# Editing a nanobody against an Arthrobacter monooxygenase

Our target was a monooxygenase from Arthrobacter, possibly just one domain of it: MLNLVIFDFPFEGPFGAEMATAFAPLAAEIDKQPGLIWKVWTEKPGEKAAGGVYLFADAAAADDFIELHSARLESLGVKGVAINQHEVNEPLTAITNASLSRD

We started from this 125-residue nanobody: QVQLQESGGGLVQAGGSLRLSCAASGGTVDTYNMGWFRQAPGKEREFVAASIFLLGITYYADSVRGRFTISRDNAKNTVYLEMNSLKPEDTAVYYCAAAAGFRGFGTKPEYYDFWGQGTQVTVSS

Folding the sequences together gives this model.
Amino acid sequence: MLNLVIFDFPFEGPFGAEMATAFAPLAAEIDKQPGLIWKVWTEKPGEKAAGGVYLFADAAAADDFIELHSARLESLGVKGVAINQHEVNEPLTAITNASLSRD
Amino acid sequence: QVQLQESGGGLVQAGGSLRLSCAASGGTVDTYNMGWFRQAPGKEREFVAASIFLLGITYYADSVRGRFTISRDNAKNTVYLEMNSLKPEDTAVYYCAAAAGFRGFGTKPEYYDFWGQGTQVTVSS
């Protein structure tokens, strides 16, 4: 069953194109994560926050990523990370035209 | 508490290259936001480069982008600043710094908790 993971955390910048340049190598590594279908990178520059929405092929892949990424963030001393994990209602999502598979 | 010691500064002609080293002890460079700053006489410390090596990401000040490279050697627990195409305006004392906690890339000195003593780089015209 598809699993959606939402990360949100305090982030002081940079944002936009400058963030994209700086974080491109991390994006390339995240794209190799086992079971990842896609990630949407999110930001709130005015509220000093950033994050991502991840779609995983199953709960095991989502759990593995959360464990790995949370351990990495903990070793970096990151504070205020919010993580939410949900199953996907695939019939309703198909009606609203979201991609649920990798090309 | 991580302790930082810079080395590798010196006198170099414009257009030349230098590599600065920052040896760390009491903590692993991979778990910090590692940064390089510089301070010219009569000026405030300015941001040069930073990396969060555990995430494989780096960020450079516009004035050094394309000329300077930040890197590390985990076996030696050492951070480097490779400086190429040096200019007289690069003359400064260079400082290595470390910040605990990820908050993006901190470009202000007050974001960093631990500092080295600095190494002088002088670029002659």

Residues are numbered sequentially along each chain, not by an antibody scheme. Every structure was computed, and the effect of each edit was inferred from how a model rated the predicted interface, with nothing measured.

Let's look at the site. The target presented a greasy surface that included F23 and L76, on helices, and the loop residues F11, P14 and V78, bordered by the acidic E12 and E18. From the nanobody's CDR2, I52, L54 and L55 gathered around target L76, I57 lay against F23, and Y59 hydrogen-bonded to E18. From CDR3, F102 and F105 met at target F23, while the backbones of R103 and F105 paired with target E12 and G13.

Each round edited the best design so far, the incumbent, and was compared with it.

## Round 1: L55F and D113E

We began with L55F in CDR2 and D113E in CDR3, which gave a predicted loss. Binder L55 had rested against target R72 and L76, whereas D113 had no lasting contact. A rigid ring may have fitted poorly in the leucine's place, but the variant could not be docked reliably and the edits were never separated. The starting design remained the incumbent.

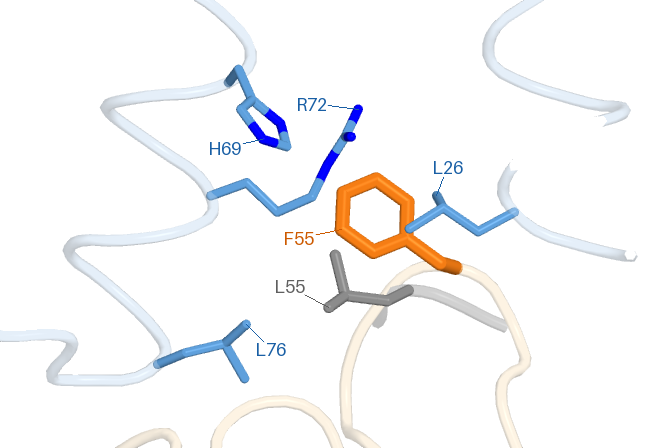
L55F laid onto the earlier pose near target L26, H69, R72 and L76, with the old side chain gray, the new one orange and the target's residues blue. Dashes in these pictures mark polar contacts in a single prediction; the discussion ignores those that don't recur across predictions.

## Round 2: F102H and Y111K

Next came F102H with Y111K, both in CDR3, and the result was a predicted loss. Binder F102 had nestled among target F11, F23 and V78, and Y111 had hydrogen-bonded to E12. Histidine put a polar ring in an oily spot, while lysine replaced the tyrosine with a flexible, charged chain. Either could have hurt, and no dependable pose emerged to tell us which. Neither was kept.

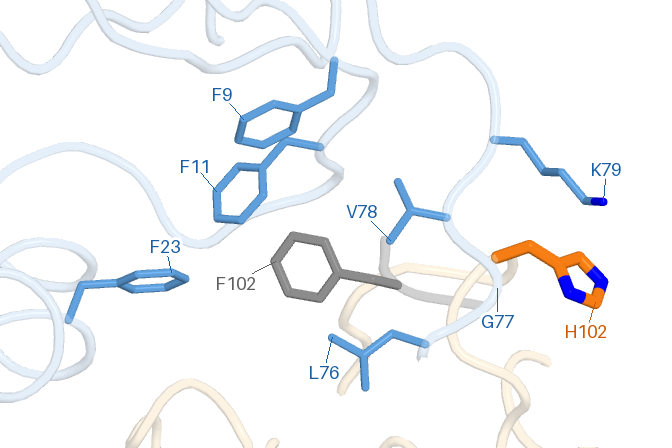
F102H overlaid on the earlier pose, among target residues including F11, F23, L76 and V78.

## Round 3: D30I and G104N

D30I in CDR1, paired with G104N in CDR3, produced a predicted loss. Binder D30 had only grazed target L76, and G104 had brushed F11, E12 and G13. That glycine sat between residues whose backbones bonded to the target, so a side chain may have disturbed the loop. With an uncertain pose and two edits, this remained a guess, and the incumbent stood.

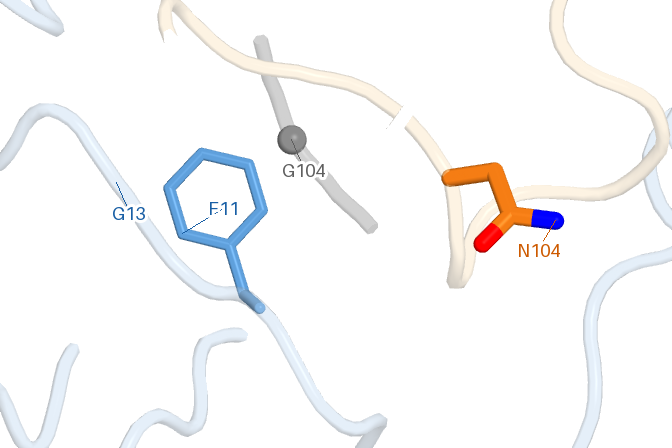
G104N placed on the earlier pose beside target F11 and G13.

## Round 4: T58S

The CDR2 edit T58S brought a predicted gain. Threonine and serine alike made only glancing contact with target A22, but the neighboring binder residue, Y59, now leaned on A22. Removing the methyl group perhaps let this stretch settle against the helix, an indirect effect. S58 was carried forward.

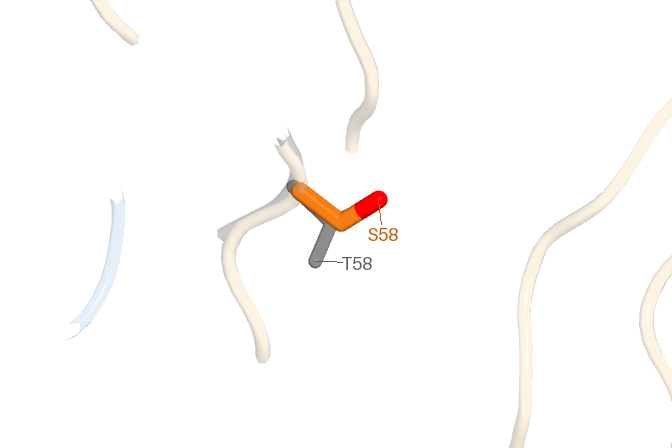
T58S, with no target residue near enough to be drawn.

## Round 5: F105N

With F105N in CDR3, we saw a large predicted loss. The binder's phenylalanine had covered target P14, A22 and F23 while its backbone bonded to G13. Asparagine could in principle make the same backbone bond, but it is small and polar, and the model found no convincing placement. The ring's broad nonpolar surface probably mattered, and F105 stayed.

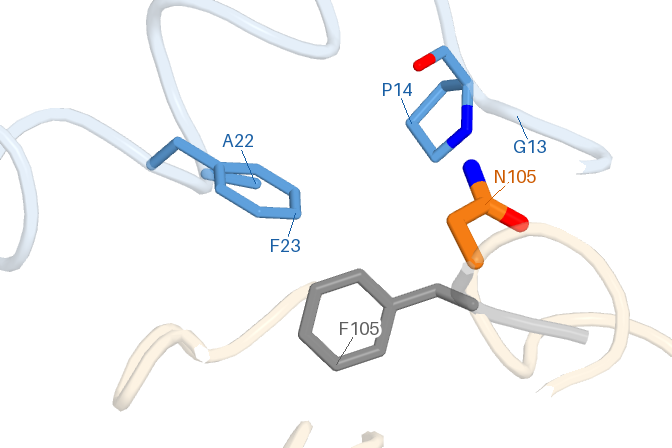
F105N superimposed on the earlier pose, facing target G13, P14, A22 and F23.

## Round 6: L55Q and F105M

Combining L55Q and F105M led to a large predicted loss. In the incumbent, binder L55 touched target L26 and L76, and glutamine brought a polar amide to those leucines. Methionine kept position 105 greasy but gave up the flat ring against P14 and F23. The pose was unreliable, and we could not divide the blame. Both edits were dropped.

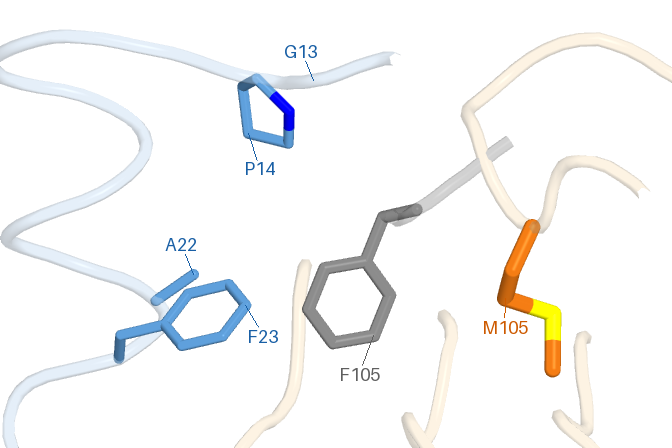
F105M set on the earlier pose next to target G13, P14, A22 and F23.

## Round 7: F102Y

F102Y added a single hydroxyl group, and the predicted loss was large. Binder F102 had occupied the space between target F11, F23 and V78, with a backbone bond to L76. The tyrosine variant had no trustworthy pose. With the loop arranged this way, the pocket seemingly offered neither room nor a partner for a polar tip, so the incumbent held.

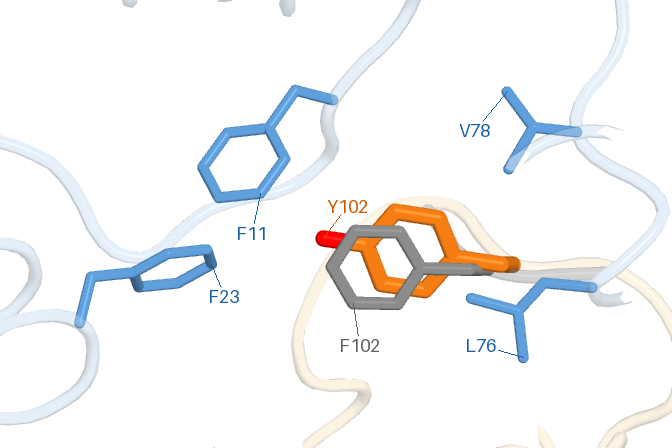
F102Y with target F11, F23, L76 and V78.

## Round 8: A100F

At CDR3 position 100, A100F delivered a predicted gain. The alanine had made no consistent contact, while the phenylalanine reached target L76 and G77. Glycine has no side chain, so a ring can lie close to the backbone there. The edit plausibly extended the nonpolar interface over unused surface, and F100 joined the incumbent.

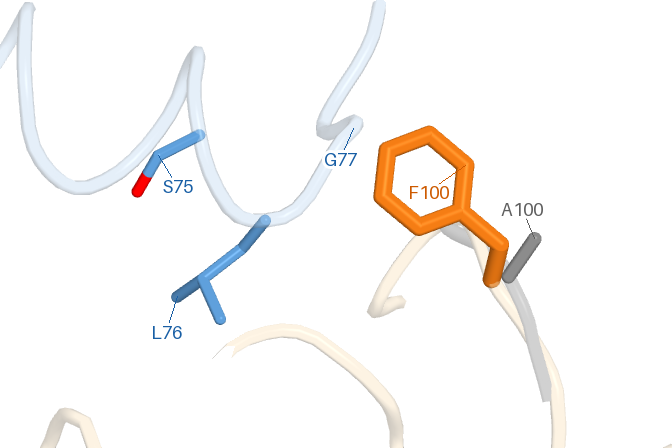
A100F alongside target S75, L76 and G77.

## Round 9: R103P

R103P left the prediction essentially unchanged, although a lot moved. Binder R103 had lain along target E12 and formed a salt bridge with it. Proline gave that up, retained the backbone bond to E12, and tucked against P10, F11 and V78. Meanwhile binder F102 shifted toward E12, losing its contacts with F11 and V78 and its backbone bond to L76. The new and lost contacts apparently balanced, and the incumbent kept R103.

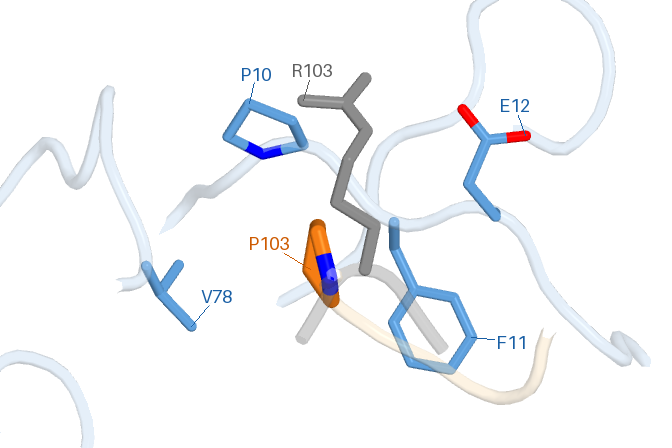
R103P with target P10, F11, E12 and V78.

## Round 10: F102D

A large predicted loss followed F102D. The binder's ring had been sheltered by target F11, F23 and V78, and the aspartate variant could not be placed with confidence. If the loop held its shape, a charge would have been buried among nonpolar groups, which is costly because it must shed its water. The edit was set aside.

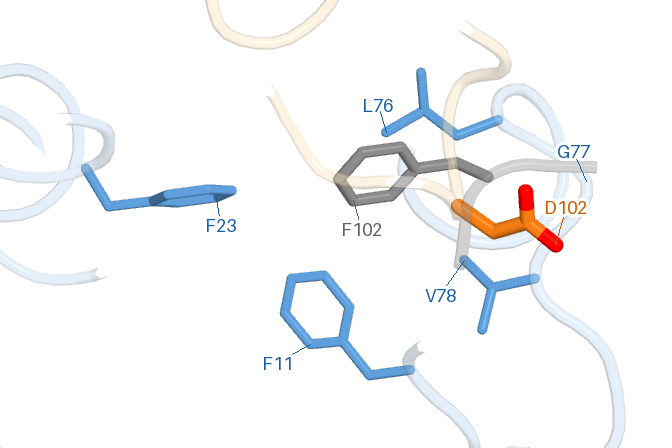
F102D near target F11, F23, L76, G77 and V78.

## Round 11: I57V

Trimming CDR2 with I57V made no real predicted difference. Isoleucine had touched target F23 and L26, and the shorter valine touched A22 and F23. Either branched, nonpolar side chain appeared to suit this helix face. The incumbent retained I57.

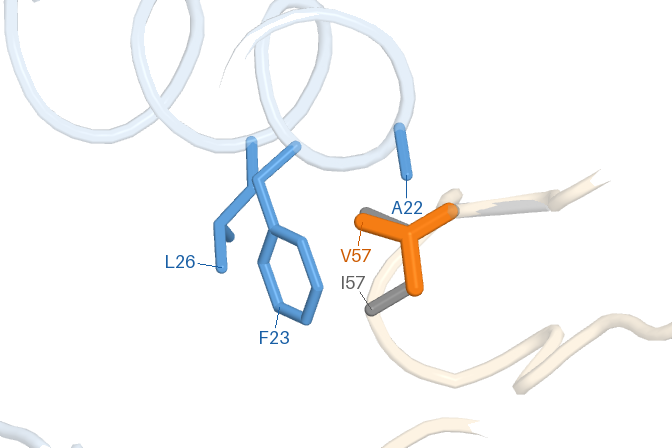
I57V beside target A22, F23 and L26.

## Round 12: I57V and F102D

Together, I57V and F102D gave a large predicted loss. Binder I57 and F102 had both contacted target F23, and the variant yielded no credible complex. Here we had each edit alone for comparison: valine had been neutral and aspartate damaging, so F102D was the likely cause. Nothing was carried forward.

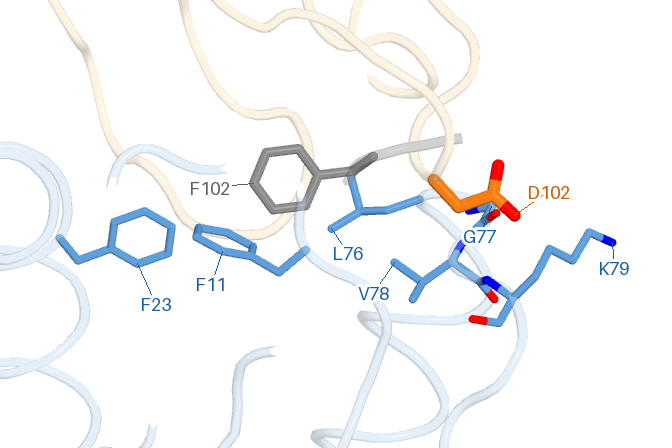
F102D mapped onto the earlier pose, with target residues including F11, F23, L76 and V78.

## Round 13: G56L and F100T

For G56L in CDR2 with F100T, the outcome was a large predicted loss. Binder G56 had skimmed target P25, and leucine may have crowded that approach. Threonine removed the ring over target L76 and G77 that had helped in round 8. Without a secure pose, both explanations stayed open, and the incumbent was unchanged.

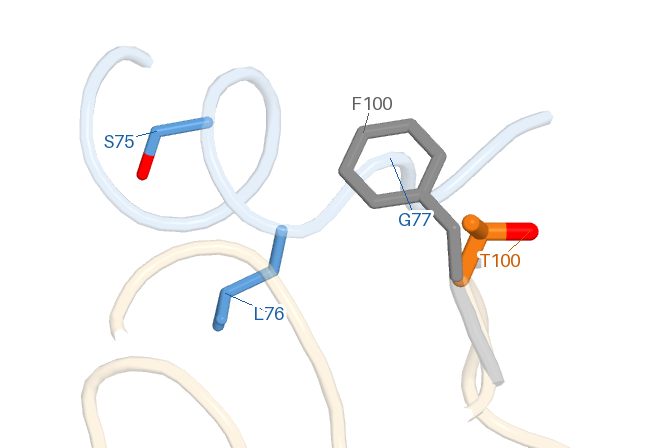
F100T laid over the earlier pose by target S75, L76 and G77.

## Round 14: G104D

On its own, G104D caused a large predicted loss. The binder's glycine had made light contact with target F11 and G13, and the variant's placement was uncertain. An acid near target E12 might be repelled, but neutral asparagine had also been part of a loss in round 3. A need for glycine's small size or backbone freedom would fit both results. G104 was retained.

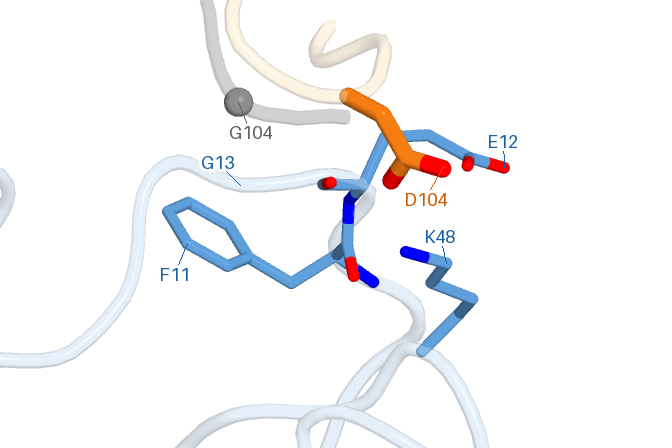
G104D positioned on the earlier pose near target F11, E12, G13 and K48.

## Round 15: G56F and F105Y

The pair G56F and F105Y came out as a large predicted loss, and no firm pose was found. One edit put a bulky ring where binder G56 had passed close to target P25. The other added a hydroxyl to the ring covering target P14, A22 and F23. Either might have been hard to accommodate, and we kept neither.

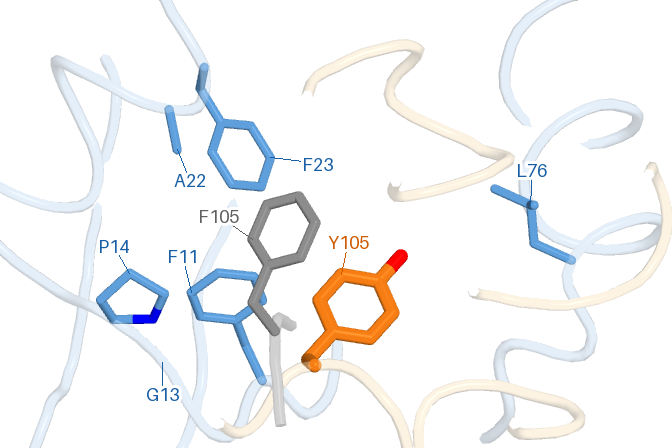
F105Y overlaid on the earlier pose, with target residues including P14, A22 and F23.

## Round 16: T31I and G56F

T31I in CDR1, together with G56F, resulted in a large predicted loss. Binder T31 had sat against target S75, and isoleucine removed its hydroxyl and added bulk. The model could not settle on a complex, and the incumbent stayed. Every variant that enlarged G56, beside target P25, had fared badly, though always with a second edit, so the case against bulk there was only suggestive.

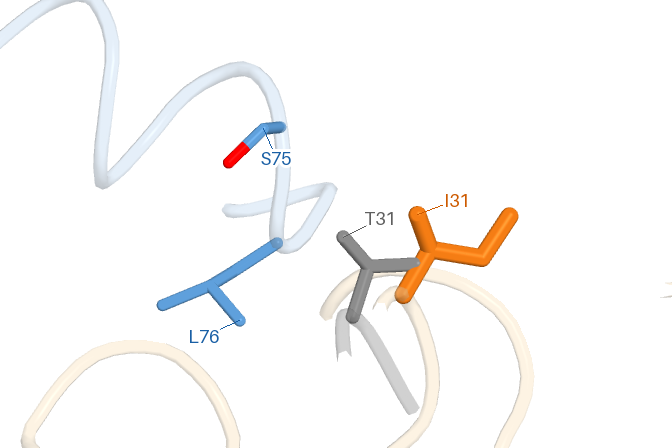
T31I shown on the earlier pose next to target S75 and L76.

## Round 17: F102D and R103P

When F102D and R103P came together, the result was a predicted gain. Before, binder F102 had filled the nonpolar pocket and R103 had paired with target E12. Now P103 took the nonpolar role, against target F9, L73 and V78. D102 lay by F11 and E12 and hydrogen-bonded to the backbone of E12, and binder Y111 also rested against E12.

Remember that on this same incumbent, the aspartate alone had been a large predicted loss and the proline alone neutral. The benefit belonged to the combination. Proline probably reshaped the loop so that position 102 no longer had to fill the pocket. Both edits were carried forward.

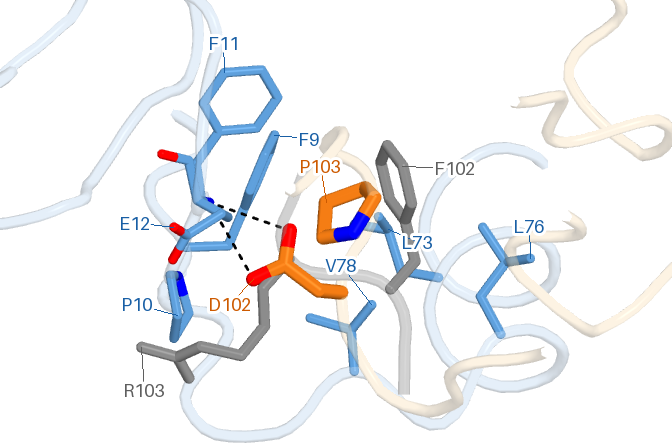
F102D and R103P with target F9, P10, F11, E12, L73, L76 and V78.

## Round 18: D102V

D102V was about even with the incumbent in the prediction. Valine still touched target E12 but lacked the aspartate's hydrogen bond and its contact with F11. Binder P103 slid from target F9 and L73 toward P10 and F11, and framework D62 came close to the like-charged target E18. With proline next door, position 102 evidently did not require an acid. D102 stayed.

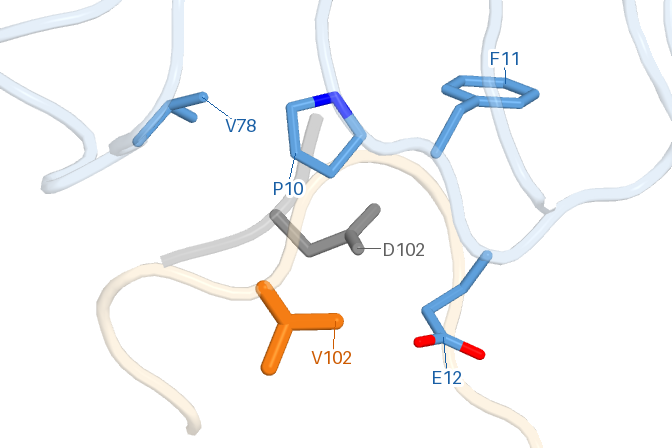
D102V near target P10, F11, E12 and V78.

## Round 19: I57V and A99R

I57V with A99R in CDR3 yielded a predicted gain. As before, binder position 57 exchanged target L26 for A22 while staying on F23. Neither alanine nor arginine at 99 made a persistent target contact. Valine had been neutral in an earlier background and arginine was never tried alone, so neither could take the credit, and the contacts did not explain the gain. Both edits were kept.

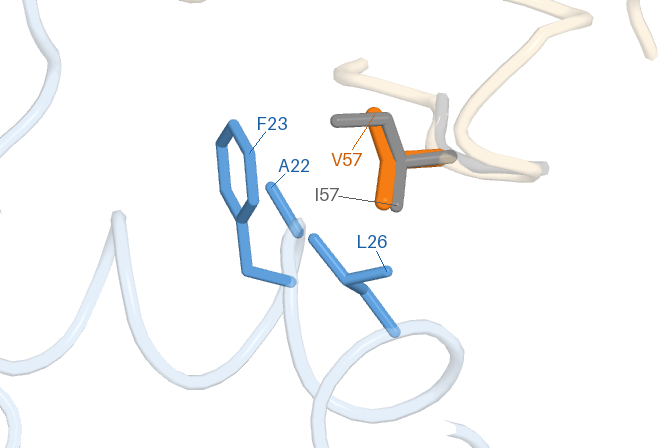
I57V against target A22, F23 and L26.

## The overall best design

The round 19 design was the best overall, with a confidently modelled interface and a large predicted gain over the start. It carried I57V, T58S, A99R, A100F, F102D and R103P.

Its sequence was: QVQLQESGGGLVQAGGSLRLSCAASGGTVDTYNMGWFRQAPGKEREFVAASIFLLGVSYYADSVRGRFTISRDNAKNTVYLEMNSLKPEDTAVYYCAARFGDPGFGTKPEYYDFWGQGTQVTVSS

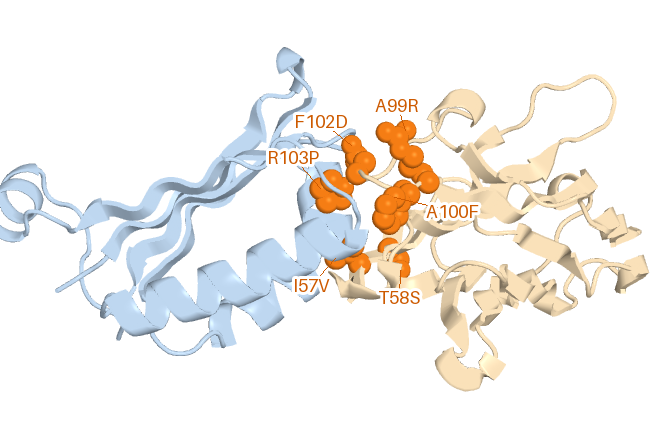
The whole final complex, with the target pale blue, the binder pale orange and the side chains that differ from the start as orange spheres.

## What this target wants from a binder

The predictions favored nonpolar cover across the target's helices. Binder I52, L54, L55 and F100 surrounded target L76, with the ring at 100 reaching G77. Isoleucine or valine served at 57 against F23, and phenylalanine at 105 covered P14 and F23. Serine was preferred to threonine at 58, beside a Y59 that touched P14 and A22 and hydrogen-bonded to E18.

They also favored a CDR3 that bonded to the target's backbone, in the best design from G101 to L76, D102 to E12 and F105 to G13. The patch around target V78 was best met by a nonpolar residue, either F102 or P103. With proline at 103, position 102 accepted aspartate or valine, and the salt bridge to E12 was dispensable.

The predictions argued against a polar or charged group at 102 while arginine remained at 103, against a small polar residue at 105, and against replacing G104. Enlarging G56 or changing L55 looked risky too, though only from paired edits. Above all, they favored treating 102 and 103 as a unit, since the side chain that suited one depended on the other.